Refining a minibinder against a Schistosomatidae DUF7083 protein

The target is a DUF7083 domain-containing protein from Schistosomatidae, or possibly one domain of it: MDPSKIELLLEQQLKLMQTLTAIKVTPPLQPSRSSSTTAPSVDGIANSLAEFCYDPDVNNTFEMWFRHYEGLFKFDFANQDDAWKVRVLLRKLGATELDKYCNLILPLNPRDRSFADTVQTLSQHFGDNSLLFNTGY

The starting design is a 70-residue minibinder: SLSAAERRRRAIRAFRRFLAVNDEYVRKVLSGAISEEEREDLLDMAQILYNHALRLIRAVEREERRERRQ

Computed backbone of the complex, before any changes:
Amino acid sequence: MDPSKIELLLEQQLKLMQTLTAIKVTPPLQPSRSSSTTAPSVDGIANSLAEFCYDPDVNNTFEMWFRHYEGLFKFDFANQDDAWKVRVLLRKLGATELDKYCNLILPLNPRDRSFADTVQTLSQHFGDNSLLFNTGY
Amino acid sequence: SLSAAERRRRAIRAFRRFLAVNDEYVRKVLSGAISEEEREDLLDMAQILYNHALRLIRAVEREERRERRQ
């Protein structure tokens, strides 16, 4: 399939989604004054977390990255369901890491997994480099 | 480094993942059988997968443009 045709199809599908979501979209124009946003989007929350980029040679493993935010997920996000927490995690994975995770869990979809299972899989896969050698991943 | 064929396969796979989520969303909205929680889940997941697929596709386009100049 031609890459330029794939990009065009993505744009068409995004426009369809935007049309369907417009029924529920609140006005996006909020000037930079303090608004009472009681239910912030995953995008807004995800911007407060650093991106995870796997580099075991300098001990940048998923466990080390997640440790900085464990309190955030346990306490600050306590009122959010697993699907919401998973989406925050996935938004913070680097492009390479997200691609590898999606391929690793086939035939499962990321949205079908609990937060605990997601964290466990990411910790196992993006951890000690010796496991990668033994498993062929 | 990934081969051109591998980059294309990854981009196509990412696009298909986005389409699957988008298709589920459209079906459930049209049937009227979607909760607000599920709606937000599918929309956010679709956005994540869209951005991922777009990054991979643009990387393939960039590499193919470079190869044409050689």

The binder lays two helices across a mostly helical site. On one side, the target offers a hydrophobic strip of I6, L9, L10, L14 and M17, bordered by polar E7 and Q13. On the other, it offers positively charged R87 and R111, nonpolar L90, A95 and L98, and acidic D99.

All structures and binding effects described here are predicted by computer rather than measured in a laboratory. Each trial makes swaps in the baseline, meaning the best binder so far, and is compared with it.

Trial 1 makes E40R and Y50F. The binder's E40 only grazes target R87, while its Y50 rests against target L10 and L14. Is this variant likely to gain or lose affinity?

Result: Likely to lose affinity. No reliable bound arrangement emerges, so the contacts cannot show whether the charge reversal or the missing hydroxyl matters more. The starting design remains the baseline.

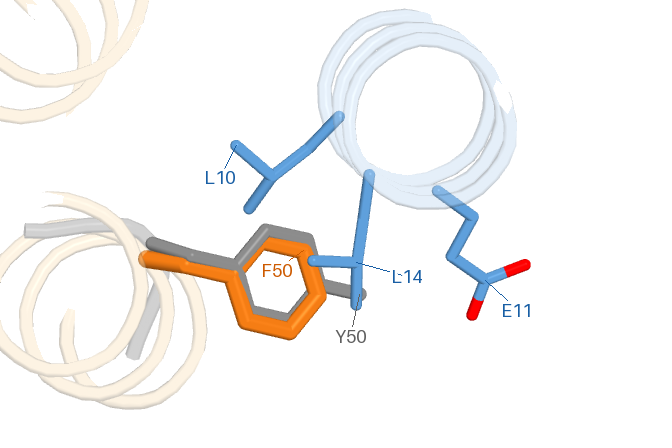
Y50F beside target L10, E11 and L14, with the old side chain gray, the new one orange and target residues blue. Only one of the repeated predictions is pictured each time, with dashes for its possible hydrogen bonds; the text follows the consensus of the predictions, so the two can differ.

Trial 2 makes Y25L and I57L. The binder's Y25 brushes target L20 and T21, and its I57 nestles among target P3, I6, E7 and L10. Would these swaps make binding worse or better?

Result: Worse, by prediction, and the binder's placement is uncertain. Leucine branches differently from isoleucine and may fit position 57 less well, but losing the ring at 25 could also matter.

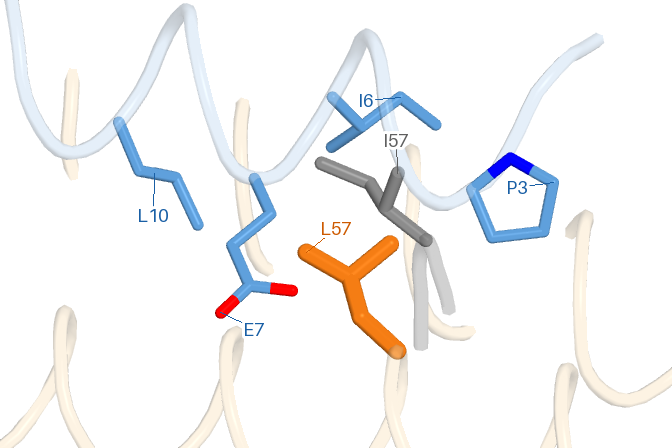
I57L among target P3, I6, E7 and L10.

Trial 3 makes D44E and L54K, both in helix 2. The binder's D44 forms a salt bridge with target R87, and its L54 lies against target E7. Does this variant enhance binding?

Result: Yes, it greatly enhances predicted binding and becomes the baseline. E44 keeps the salt bridge, while K54 only skims target E7 and L10. Elsewhere, binder E38 pairs with target R111, and binder R17 and L56 settle against target D99 and A95, though binder R13 loses its hydrogen bond to target N103. Glutamate's longer reach may ease the pairing with arginine, and lysine may suit an acidic neighbour better than leucine does. Neither swap can take sole credit.

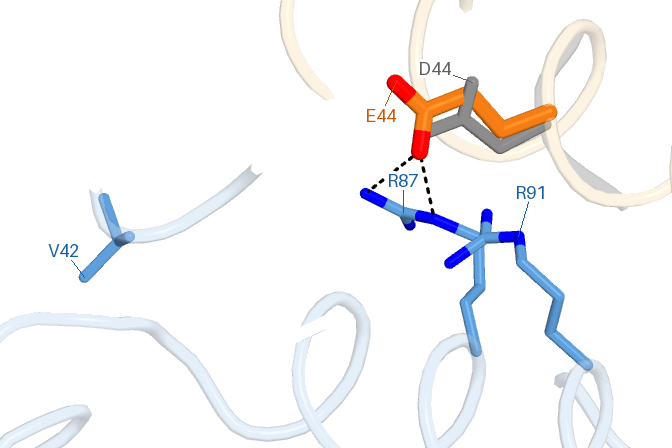
D44E with target V42, R87 and R91.

Trial 4 makes F15Y and I48M. The binder's F15, in helix 1, covers target I6, L9 and L10. Its I48, in helix 2, meets target R87, L90 and R91. Is affinity likely to rise or fall?

Result: Likely to fall sharply, with no dependable model of the complex. A hydroxyl may be costly to bury among hydrocarbon side chains, and flexible methionine may pack less firmly than isoleucine.

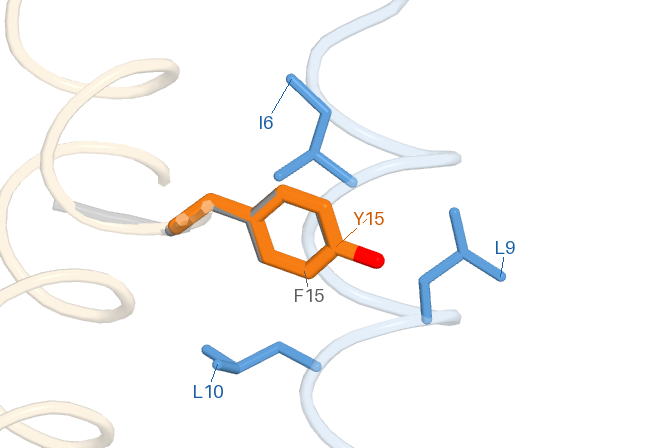
F15Y, overlaid on the earlier design's pose, with target I6, L9 and L10.

Trial 5 makes V26L, E36R and Y50F. The binder's V26 touches target L20, its E36 has no lasting partner, and its Y50 lies on target L10, E11 and L14. Would the variant bind worse or better?

Result: Far worse, as modelled. F50 keeps the same neighbours, but L26 only grazes target Q13 and L20, and R36 hardly reaches target V25. Binder Y25 and L43 gain contacts around target M17 to T21, while binder R8, F15 and L19 lose contacts with target M1, L9 and Q13. This suggests that helix 1 shifts unfavorably along the strip.

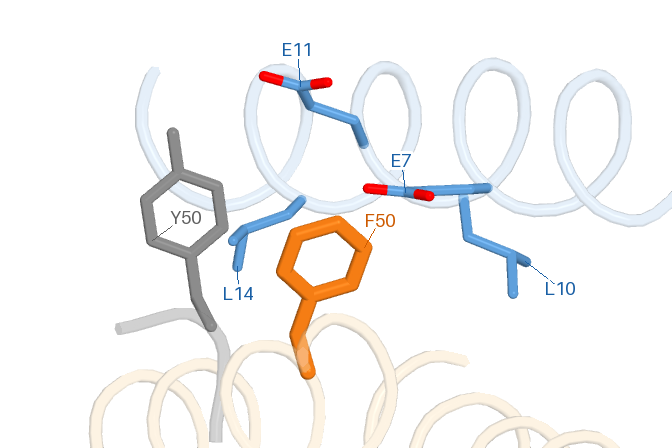
Y50F with target E7, L10, E11 and L14.

Trial 6 makes R17Q, E38F and Y50F. The binder's R17 pairs with target D99, touches C102 and hydrogen-bonds to N103. Its E38 pairs with target R111, and its Y50 covers target L10, E11 and L14. Do these swaps enhance binding?

Result: No, they greatly reduce predicted binding, and the binder finds no clear position. Two of the swaps remove charges used in salt bridges, a plausible cost that cannot be separated from that of Y50F.

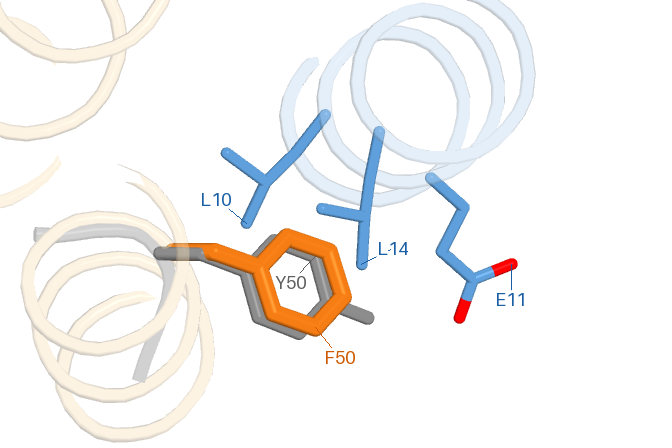
Y50F, overlaid on the earlier design's pose, with target L10, E11 and L14.

Trial 7 makes D41W, H52M and E61F along helix 2. The binder's D41 bridges target R87 and R111. Its H52 touches target A95, L98 and D99, hydrogen-bonding to the A95 backbone. Its E61 touches target P3 and bonds to the S4 backbone, close to the like-charged E7. Is the variant likely to gain or lose affinity?

Result: Likely to lose a great deal. Its bound geometry is unresolved, but all three swaps replace polar groups with largely nonpolar ones. The lost bonds probably outweigh any relief of repulsion near target E7.

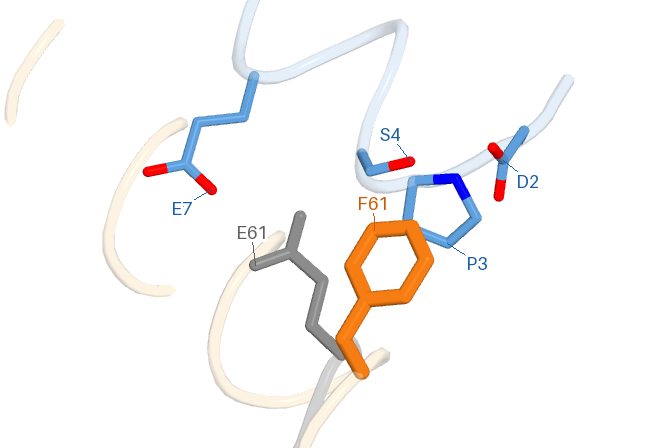
E61F, overlaid on the earlier design's pose, with target D2, P3, S4 and E7.

Trial 8 makes D41Q and M45V. The binder's D41 pairs with target R87 and R111, and its M45, one turn along, reaches both arginines and target L90. Would binding become worse or better?

Result: Much worse, by prediction, with no trustworthy placement. Neutral glutamine cannot form salt bridges, and valine is shorter than methionine and less suited to a helix. Either could loosen the hold on this basic patch.

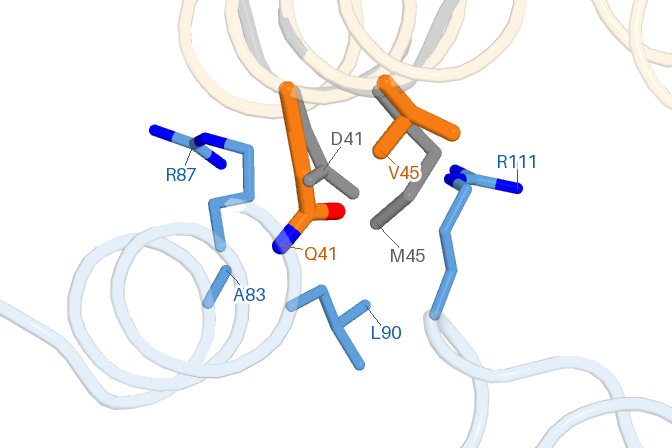
M45V and D41Q, overlaid on the earlier design's pose, with target A83, R87, L90 and R111.

Trial 9 makes Y25F and K54R. The binder's Y25 leans on target M17 and hydrogen-bonds to T21, while its K54 lightly touches target E7 and L10. Does this pair enhance binding?

Result: No, computed binding drops steeply, and the binder sits differently on the target. F25 contacts target M17, L20, T21 and V25 without the hydrogen bond, and R54 merely brushes target N59. The hydroxyl may have helped align the helix, though either swap could drive the move.

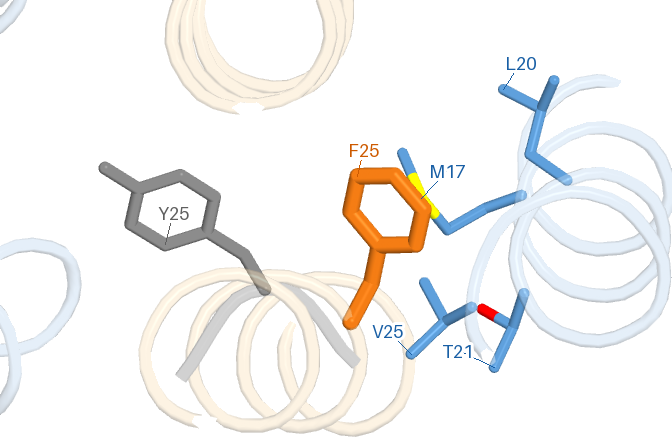
Y25F with target M17, L20, T21 and V25, the old binder overlaid on the new pose.

Trial 10 makes R10E, N22S and E61K. The binder's R10 rests on target D99, and its N22 hydrogen-bonds to target Q13 and touches M17. Its E61 meets target P3 and S4, near E7. Is affinity likely to rise or fall?

Result: Likely to fall a long way, and no convincing complex emerges. An acid at position 10 may be repelled by target D99, although the other swaps could contribute.

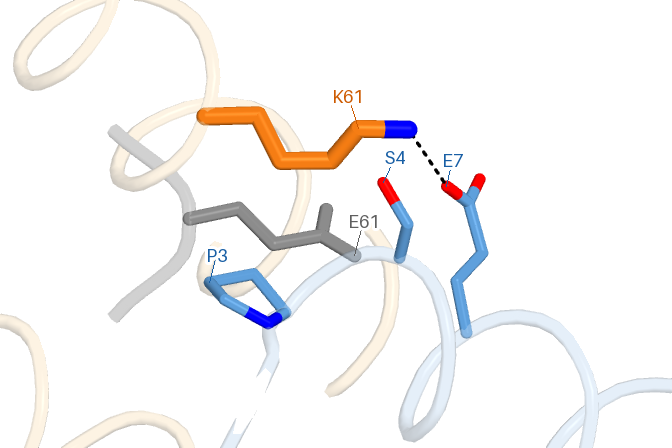
E61K with target P3, S4 and E7.

Trial 11 makes F15M and H52W. The binder's F15 sits on target I6, L9 and L10. Its H52 bonds to the backbone of target A95 and contacts L98 and D99. Would this variant bind worse or better?

Result: Far worse, as computed, with its position in doubt. Methionine lacks phenylalanine's broad, flat face, and tryptophan may be too bulky for the space histidine occupies.

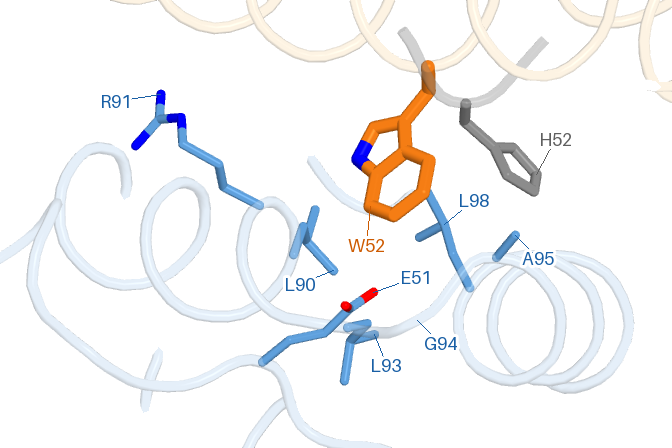
H52W, overlaid on the earlier design's pose, with target residues including L90, L93, A95 and L98.

Trial 12 makes R39H and Y50F. The binder's R39 lies against target V25, and its Y50 against target L10, E11 and L14. Does the variant enhance binding?

Result: No, it reduces predicted binding. H39 has no stable partner, while F50 retains the tyrosine's neighbours. Binder R55 gains contact with target A95, but binder R17, F18 and I48 lose their packing against target D99, L14 and L90, respectively. The fit appears to loosen well beyond the swapped positions.

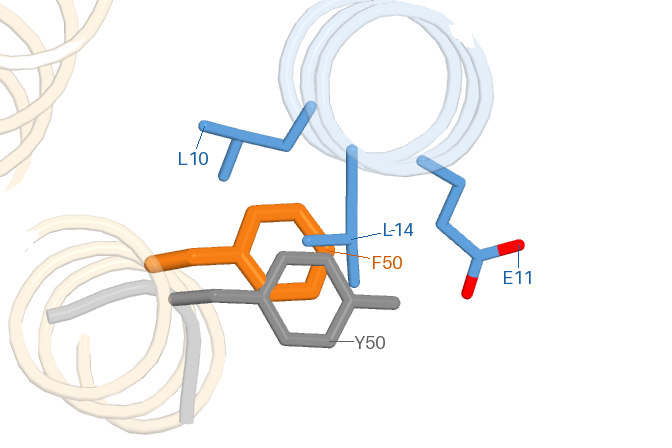
Y50F with target L10, E11 and L14.

Trial 13 makes R8V, N22S and L43Y. The binder's R8 bonds to the backbone of target M1 and touches P3. Its N22 hydrogen-bonds to target Q13, and both N22 and L43 contact target M17. Is the variant likely to gain or lose affinity?

Result: Likely to gain affinity, and all three swaps join the baseline. V8 rests on target M1, S22 keeps the hydrogen bond while packing against target Q13 and M17, and Y43 stays on M17. Binder V29 and L30 now reach target L20, and binder Y50 hydrogen-bonds to target E11. The smaller serine may let helix 1 settle closer, but N22S was also in trial 10, so it does not guarantee a gain.

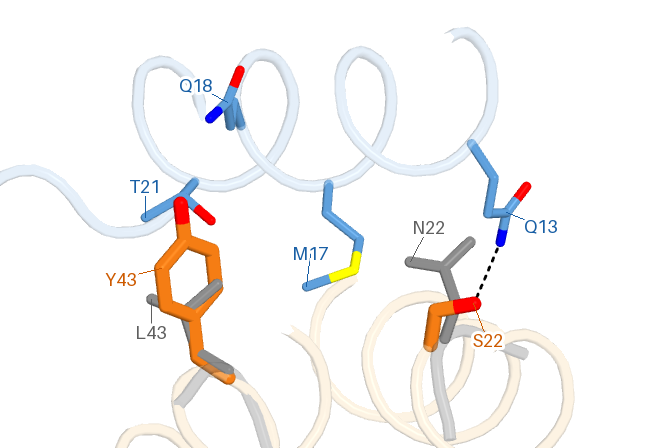
N22S and L43Y with target Q13, M17, Q18 and T21.

Trial 14 makes R10I and E40R. In this baseline, the binder's R10 forms a salt bridge with target D99, and its E40 just grazes target R87. Would these swaps make binding worse or better?

Result: Better, by prediction, so both are carried forward. I10 touches target D99 without a salt bridge, and R40 sits near the like-charged target R87. Binder H52 gains a hydrogen bond to the backbone of target L90, which may help, but the swapped residues' own contacts do not explain the gain.

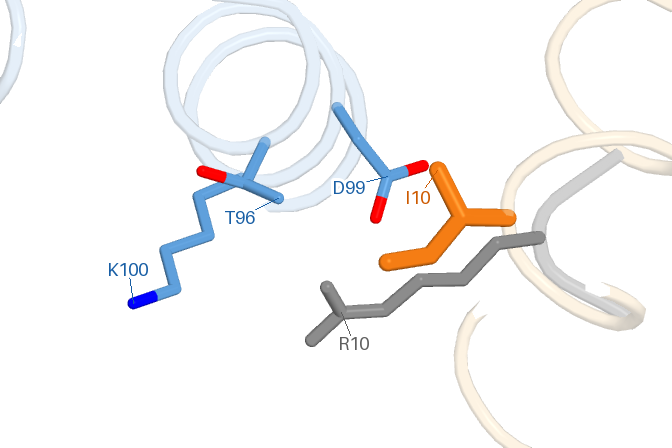
R10I with target T96, D99 and K100.

Trial 15 makes E38D and Y50F. The binder's E38 pairs with target R111, and its Y50 lies on target L10 and L14 while hydrogen-bonding to E11. Does this variant enhance binding?

Result: No, it sharply reduces expected binding and leaves the arrangement uncertain. Aspartate may fall short of the arginine, and phenylalanine cannot make the hydrogen bond. Y50F variants also fared poorly before that bond appeared, so the hydroxyl may suit this polar border more generally.

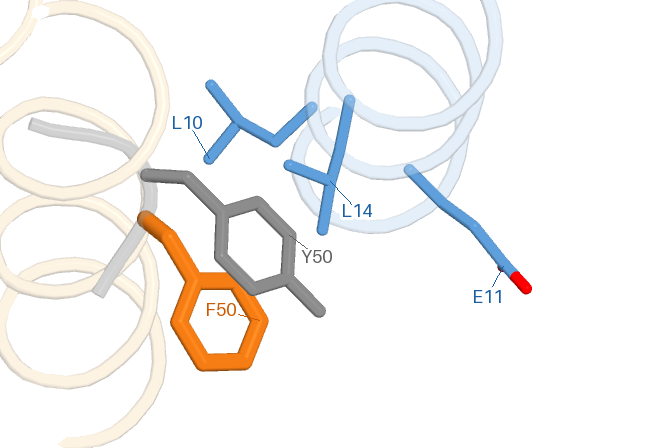
Y50F beside target L10, E11 and L14.

Trial 16 makes F15L and V26L in helix 1. The binder's F15 covers target I6, L9 and L10, and its V26 meets target L16 and L20. Is affinity likely to rise or fall?

Result: Likely to fall heavily, with no well-defined complex. Both positions stay hydrophobic, which points to shape: leucine may be too small at 15, too large at 26, or both.

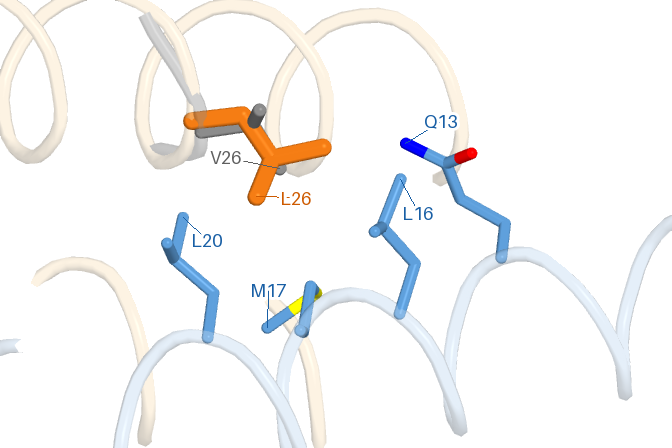
V26L, overlaid on the earlier design's pose, with target Q13, L16, M17 and L20.

Trial 17 makes F18I and I57F. The binder's F18 spans target L10, Q13, L14 and M17, and its I57 fits against target P3, I6 and E7. Would the variant bind worse or better?

Result: Far worse, as predicted, and it cannot be placed reliably. The binder's composition is unchanged, but the exchange may leave a gap at 18 and crowd the target at 57.

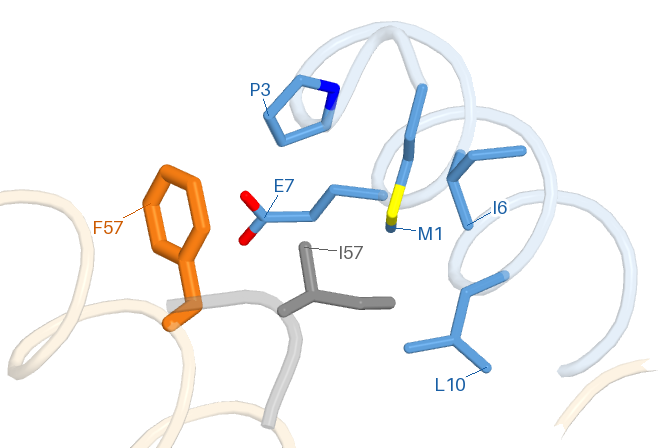
I57F, overlaid on the earlier design's pose, with target M1, P3, I6, E7 and L10.

The best design overall comes from trial 14. It carries R8V, R10I, N22S, E40R, L43Y, D44E and L54K, has a confidently modelled interface, and is predicted to bind far better than the start.

Its sequence is: SLSAAERVRIAIRAFRRFLAVSDEYVRKVLSGAISEEERRDLYEMAQILYNHAKRLIRAVEREERRERRQ

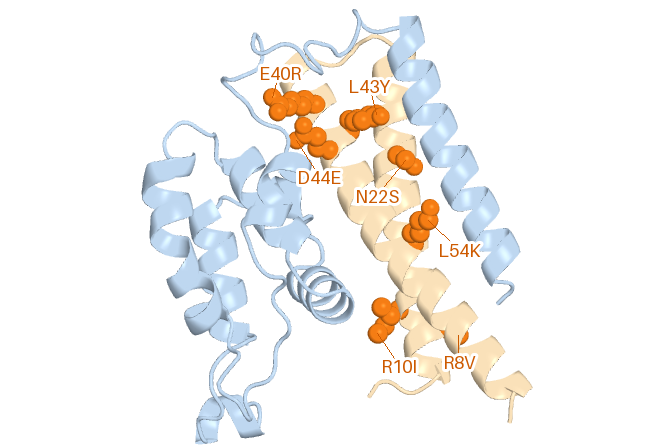
The final complex, with the target pale blue, the binder pale orange and side chains that differ from the start as orange spheres.

Along the target's hydrophobic strip, the predictions favor closely matched shapes on the binder: phenylalanine at 15 and 18, valine at 26 and isoleucine at 57. At the strip's border they favor polar partners, with binder S22, Y25 and Y50 hydrogen-bonding to target Q13, T21 and E11, respectively. In the final design, binder K54 also forms a salt bridge with target E11.

Around target R87 and R111, they favor binder acids at 38, 41 and 44, supported by nonpolar M45 and I48. Nearby, they favor keeping binder R17 opposite target D99 and N103, and binder H52 within hydrogen-bonding reach of the target backbone.

The predictions disfavor variants that remove those charges or the tyrosine hydroxyls, or that reshape the central hydrophobic side chains, even through swaps that look conservative. Binder positions 8, 10, 40 and 43 appear to allow more freedom. Because every trial combines swaps, these preferences are inferences from groups of changes.